Designing a minibinder against NusB

Our target is NusB, a transcription antitermination protein from Verrucomicrobiota.

Target sequence: MGKRREGREAAVQYLFSCDMHSEAQESQLETFWTLHTAKAGTRQYAETLIKGVLQHQTAIDEHIRGCLVNFSFERLSTVDRNVLRMAVHELLHCPEVPAPVVLNEAIEVAKALSAGESGSFVNGVLDRLAKKLRPNEPRHSRPAPAPNQDSEPGEAHQIQNRE

Starting 91-residue binder: MSLIELYRLFASTTYGFVFYQIIEKNPEARRELERLVKEKGVENITEEDFDRVLDLIEEELEKVSRKSGVEDLREVFKEVLRDIKREAKKQ

Modelled complex:
Amino acid sequence: MGKRREGREAAVQYLFSCDMHSEAQESQLETFWTLHTAKAGTRQYAETLIKGVLQHQTAIDEHIRGCLVNFSFERLSTVDRNVLRMAVHELLHCPEVPAPVVLNEAIEVAKALSAGESGSFVNGVLDRLAKKLRPNEPRHSRPAPAPNQDSEPGEAHQIQNRE
Amino acid sequence: MSLIELYRLFASTTYGFVFYQIIEKNPEARRELERLVKEKGVENITEEDFDRVLDLIEEELEKVSRKSGVEDLREVFKEVLRDIKREAKKQ
């Protein structure tokens, strides 16, 4: 899903910019797209995520606060905070996206946009969020991947202790 | 390369839209950056040139760095410019 991955990345970049200002910034979307080159499908997917996060941000942030352990919400990096916001929006409002996909996409977007290794921290918070927000969905039970792309990154790229 | 084209190159990076927003809020910084791009070209903008632009927006840089938790937004933007200049030389 190249357009959905690209759309998620663009959404986090835009939400990051909104986080830097004191006001919600849907009015900047047209300017953002004049600078950020993207196909129409990517733009539409990104705008759906952006608008959903901004519309529900207070509730989304409370869910994130509830899943942090010994770490304040205000100390999250801006990239991690907005990746988590997008993931919570998808967990709450995008039931057609399986939780394992939400988590994998969030981790990959965080890696792509961060200068550091933020994937393991984000993964820990995301696991708690998925348990809370989708308690009846098995997290390790996912739709079968395309036959030629068994690419669940957690299993393919993670060295599990028992393996 | 024009100022708009420079903004597009920044916008491909994590913080590049924020760079655009901060510069556009400060007309003096915008004018100086546009002058540098037009008169010298991006390849020839020195670290001192760019520091002068960043000095004009220092208050907003500090505010945004504190608010976002980004350790050194000034250095982030300098790294982006270095990367842009490096890519321009390959062409």

The site is mostly helical, offering the target's nonpolar Phe16, Met20, Phe32 and Leu35 alongside its polar His21, Ser22 and Thr78. All structures and binding changes here are a computer's predictions, not observations. Each mutant is made from, and compared with, the current lead, initially the starting binder.

1. Q: Which direction does predicted affinity move with R8K, T13L, Y15V and K67H? A: Downward. Binder His67 gains a hydrogen bond to target Ser22, but Lys8 lacks arginine's bond to the target's Thr34 backbone, and binder Thr14 stops resting against target Leu113. The losses may outweigh the gain.

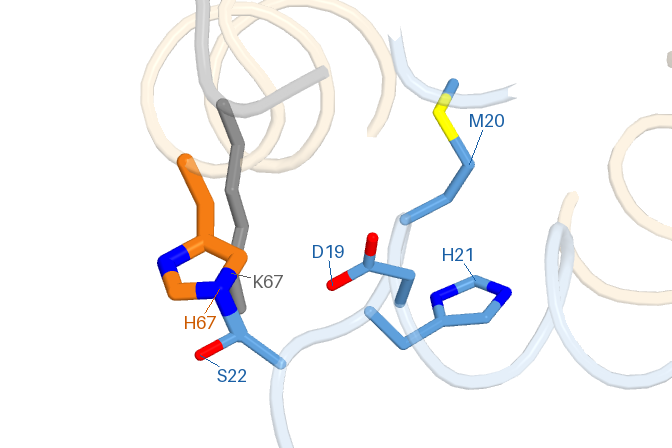
K67H near target Asp19, Met20, His21 and Ser22, with the old side chain gray, the new orange and target residues blue. Here and below, any dashes link polar atoms that lie close in one sampled model; a bond that most other predictions lack is treated as absent in the text.

2. Q: After R8G, A11Y, F17M and V70W, is the binder expected to attach better? A: No, far less well. No reliable binding arrangement emerges, so the cause is uncertain. Binder Phe17 had nestled among target Tyr14, Phe32 and Leu35, and losing that ring is one suspect.

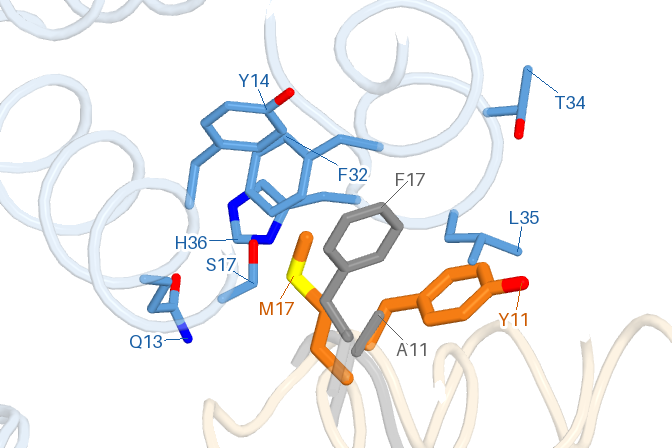
F17M and A11Y laid onto the earlier pose, near target Phe32, Leu35 and His36.

3. Q: Does the S12F, Y20V, K67S and V70T mutant lose or gain predicted affinity? A: It loses affinity. The binder docks differently: its new Phe12 takes the pocket its Phe17 held, and its position 20 moves from target Thr31 and Leu35 to Phe16 and Met20. That pocket apparently attracts aromatic rings.

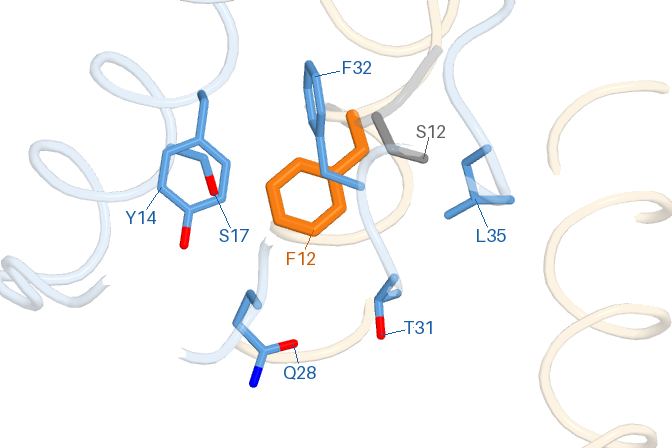
S12F near target Tyr14, Phe32 and Leu35, with the old binder laid onto the new pose.

4. Q: How would R8E, K67L and S68T change modelled engagement? A: They weaken it greatly. The binder cannot be placed with confidence. Its Arg8 had hydrogen-bonded to the target's Thr34 backbone, and glutamate cannot act as that donor, though the other substitutions may contribute.

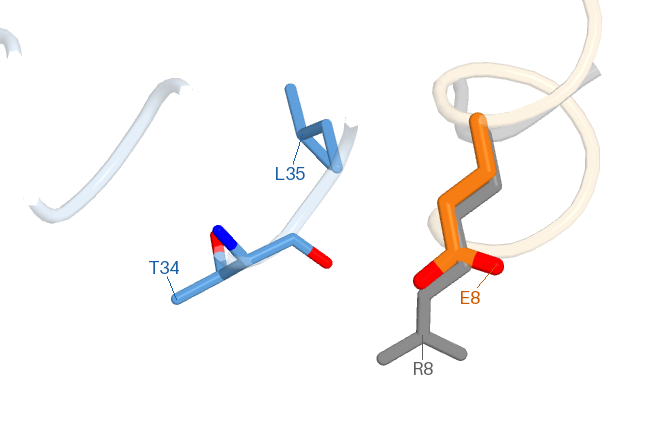
R8E laid onto the earlier pose, beside target Thr34 and Leu35.

5. Q: Up, down or flat: how do T14P, L61F and V70F affect predicted binding? A: Sharply down. In a different docking, binder position 14 leaves target Leu113 for Thr31 and Phe32, while binder Phe70 meets target Thr34 and Leu35. Rigid proline may distort the binder's loop.

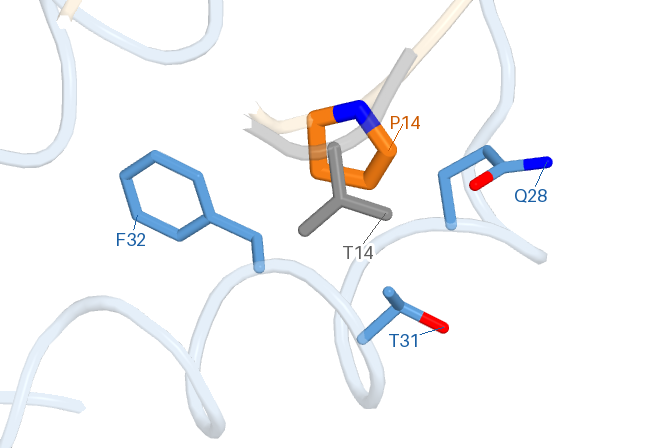
T14P near target Gln28, Thr31 and Phe32, with the old binder laid onto the new pose.

6. Q: Is the A11L, T14P, V18M and Q21F version predicted to be a better binder? A: No, a much poorer one, with no dependable placement. Binder Ala11 had fitted against target Leu35, and binder Val18 against target Phe16, Ser17 and Met20. Larger groups may crowd these spots, and proline is again suspect.

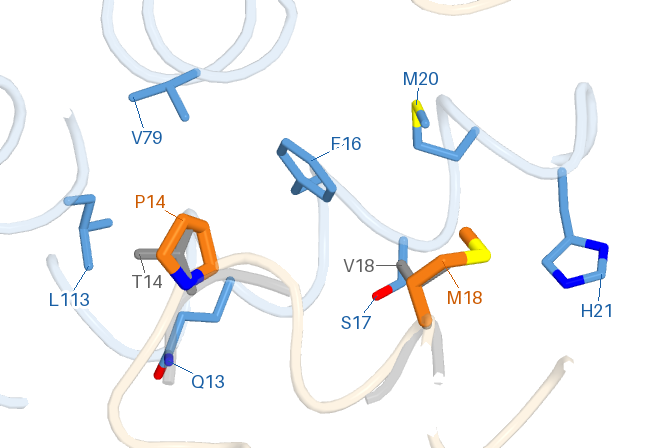
T14P and V18M near target Phe16, Met20 and Leu113.

7. Q: Which way does computed affinity move with T14F, F17Q, Y20L and K25G? A: Steeply downward. The complex is too uncertain to read contacts from. The binder gives up its Phe17 and Tyr20 rings, which covered target Thr31 and Leu35, and polar glutamine probably suits that patch poorly.

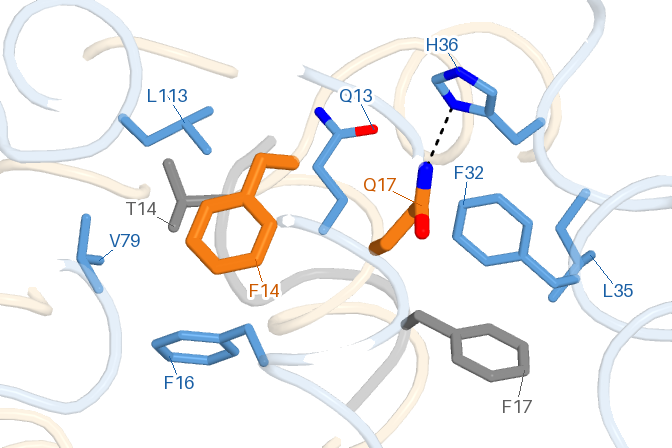
F17Q and T14F near target Phe16, Phe32, Leu35 and Leu113.

8. Q: After T14L, Q21L, K63R and S68Q, is the binder predicted to attach better? A: Yes, and this mutant becomes the current lead. In the binder's loop, Leu14 trades threonine's hydrogen bond to target Leu113 for nonpolar contact with target Phe16 and Val79. Binder Leu21 gives up a hydrogen bond to target His21 but lies against it and Gln28. Binder Gln68, longer than serine, hydrogen-bonds to target Thr78, Arg81 and the Asp19 backbone. Both the packing and this polar network plausibly help.

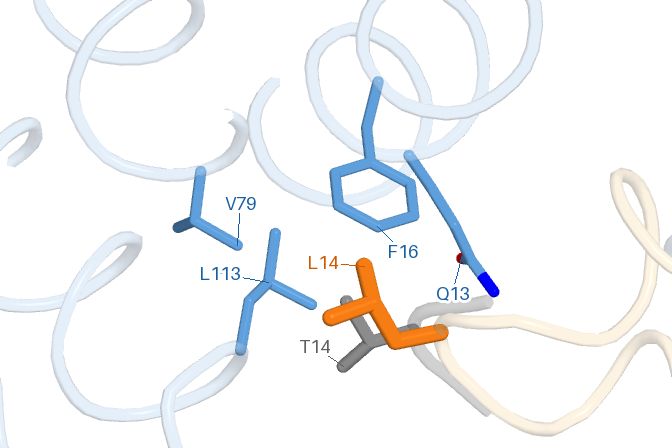
T14L among target Gln13, Phe16, Val79 and Leu113.

9. Q: Does the V64I, K67R and V80I mutant lose or gain computed affinity? A: It gains, and becomes the current lead. On the binder's fourth helix, Ile64 extends valine's contact with target Met20 to His21, and Arg67 hydrogen-bonds to target Ser22, where lysine had no lasting partner. Extra reach may explain the gain. Binder position 80 stays off the interface.

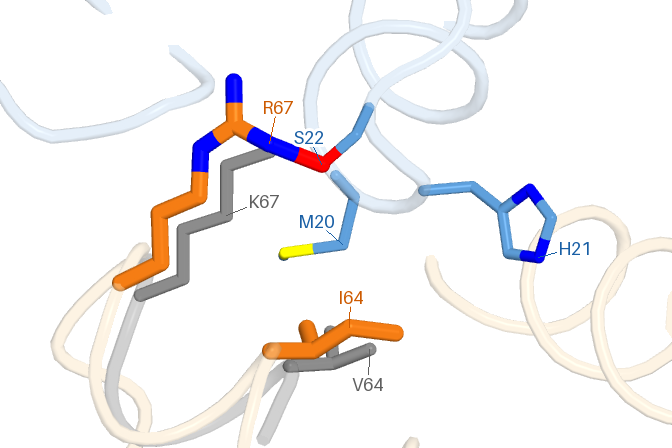
K67R and V64I beside target Met20, His21 and Ser22.

10. Q: How would R8M, F17M, V18A and I64N change predicted engagement? A: They weaken it severely. Binder Met8 loses the bond to target Thr34, Met17 no longer reaches target Tyr14 or Leu35, Ala18 keeps only target Met20, and Asn64 merely grazes the surface. The nonpolar interface seems underfilled.

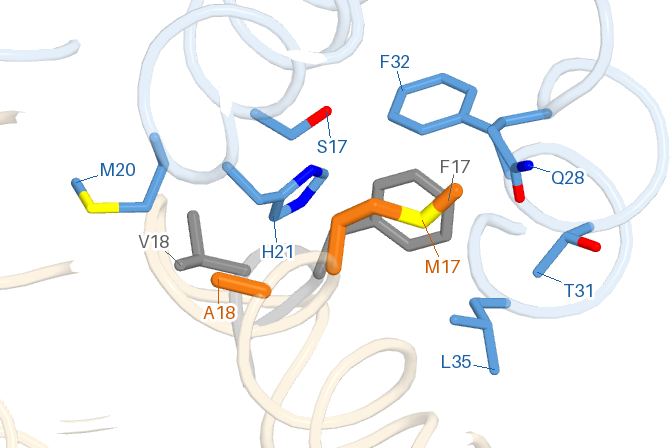
F17M and V18A near target Ser17, Met20, Phe32 and Leu35.

11. Q: Up, down or flat: where do K25T, E60Y and R67G take modelled binding? A: Down. Binder Tyr60 gains a hydrogen bond to target His21, but Thr25 drops lysine's salt bridge to target Glu23, and Gly67 loses target Ser22. Glycine may also loosen the binder's helix.

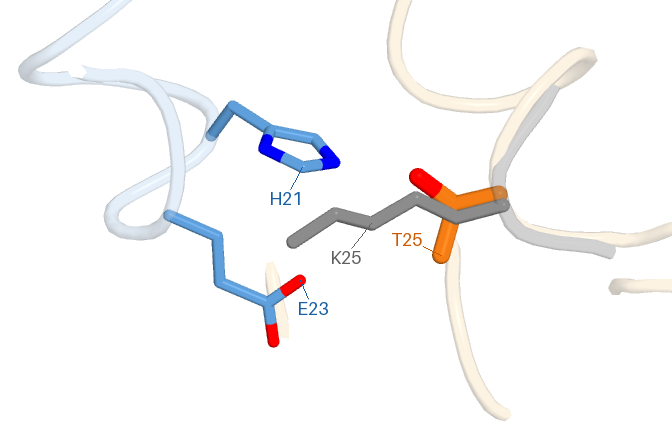
K25T beside target His21 and Glu23.

12. Q: Is the R8L, F17Y, R63Y and R67Q version expected to bind better than the current lead? A: No, it is poorer. Replacing the binder's arginines removes hydrogen bonds to target Thr34 and Ser22. Binder Tyr17 bonds to the target's Phe32 backbone but leaves its Tyr14, Gln28 and Thr31, so the hydroxyl may displace the ring.

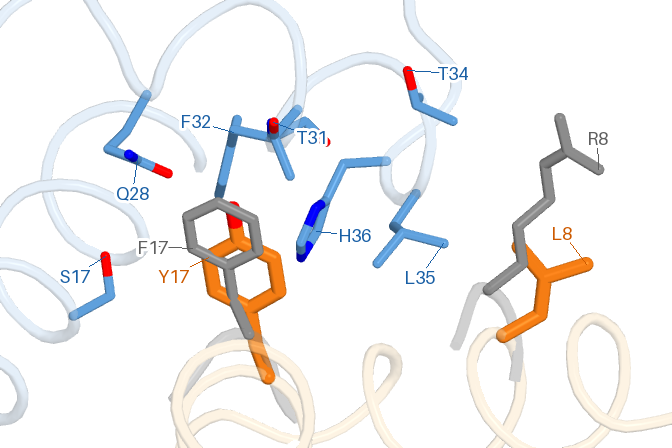
F17Y and R8L near target Phe32, Thr34 and Leu35.

13. Q: Which direction does predicted affinity move with L14P, Y20F and L21F? A: Far downward. Binder Phe21 loses target Ser17 and binder Lys25 slips off target His21, but Pro14 and Phe20 keep their predecessors' partners. The contacts hardly explain so large a fall; loop strain from proline might.

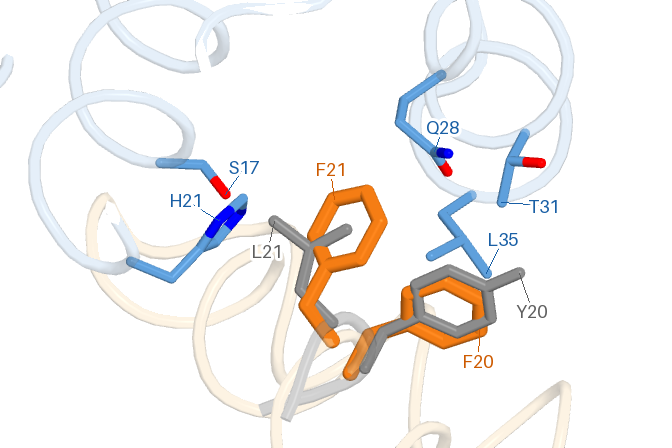
L21F and Y20F near target Ser17, His21, Thr31 and Leu35.

14. Q: After M1G, T13S, K25S and R30K, is the binder computed to attach better? A: Yes, and it becomes the current lead. Binder Ser25 gives up the salt bridge to target Glu23, while Gly1, Ser13 and Lys30 have no lasting target partners. Binder Leu14 picks up target Leu113, but the contacts offer no clear explanation.

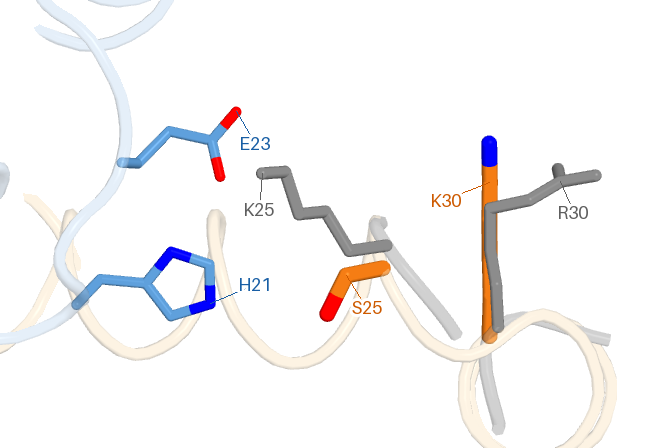
K25S and R30K, with target His21 and Glu23.

15. Q: Does the L14V, F17M, Y20N and Q68L mutant lose or gain modelled affinity? A: It loses a great deal. The binder shifts: its Met17 covers only part of phenylalanine's pocket, its Asn20 loses target Thr31, and its Arg8 lets go of target Thr34 and Leu35. Binder Leu68 cannot make glutamine's hydrogen bonds. These losses probably add up.

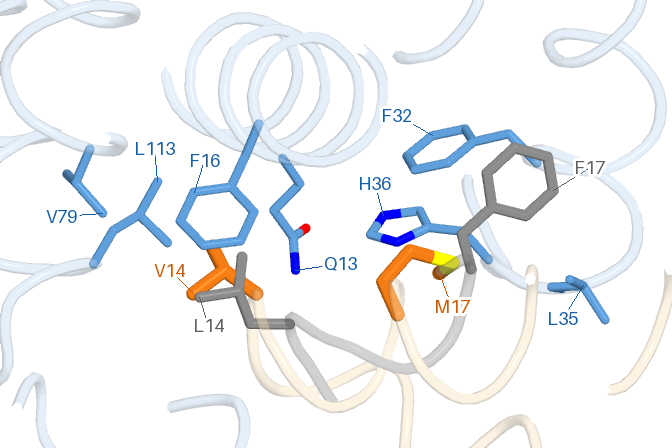
F17M and L14V near target Phe16, Phe32, Leu35 and Leu113.

16. Q: How would L21F, Q68H and R74K change predicted engagement? A: They weaken it. Binder Phe21 keeps leucine's partners, and position 74 remains off the interface. Binder His68 still bonds to target Asp19 and Thr78 but misses Arg81, a plausible cause that this mutant cannot isolate.

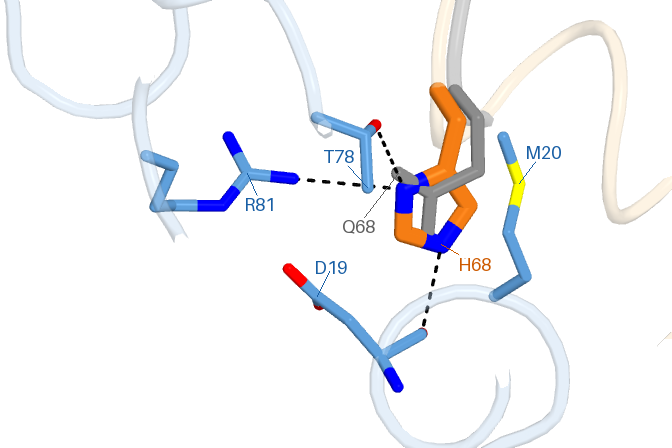
Q68H among target Asp19, Met20, Thr78 and Arg81.

The best design is mutant 14, which also carries the substitutions of mutants 8 and 9 and is predicted to bind far better than the start.

Its sequence: GSLIELYRLFASSLYGFVFYLIIESNPEAKRELERLVKEKGVENITEEDFDRVLDLIEEELERISRRQGVEDLREVFKEILRDIKREAKKQ

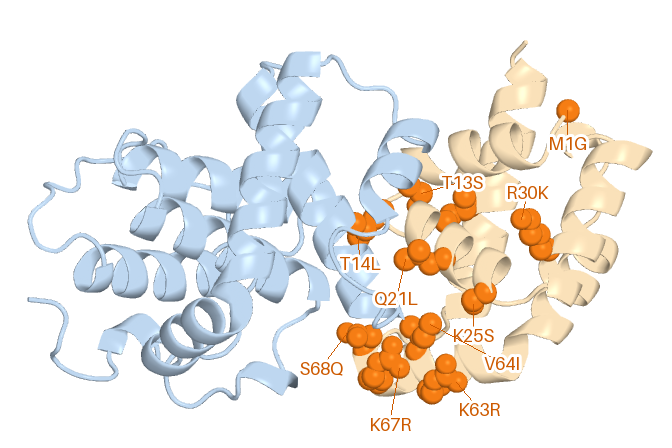
The final complex, with the target pale blue, the binder pale orange and side chains that differ from the start as orange spheres.

So what does NusB want? Substitutions come in groups here, so individual preferences are inferences. The predictions favor phenylalanine at binder position 17, in the pocket lined by target Tyr14, Phe32 and Leu35. Nearby, they favor the binder's small Ala11 and aromatic Tyr20 against target Leu35, with binder Arg8 bonding to the target's Thr34 backbone. Branched nonpolar side chains suit binder positions 14, 18, 21 and 64, covering target Phe16, Met20, His21 and Leu113. Long polar groups suit the rest: binder Arg67 for target Ser22, and binder Gln68 for target Asp19, Thr78 and Arg81. The salt bridge to target Glu23 appears dispensable.

The predictions disfavor binders with proline at 14 or phenylalanine at 21, and those that give up Arg8, Phe17, Tyr20 or the hydrogen bonds of Arg67 and Gln68.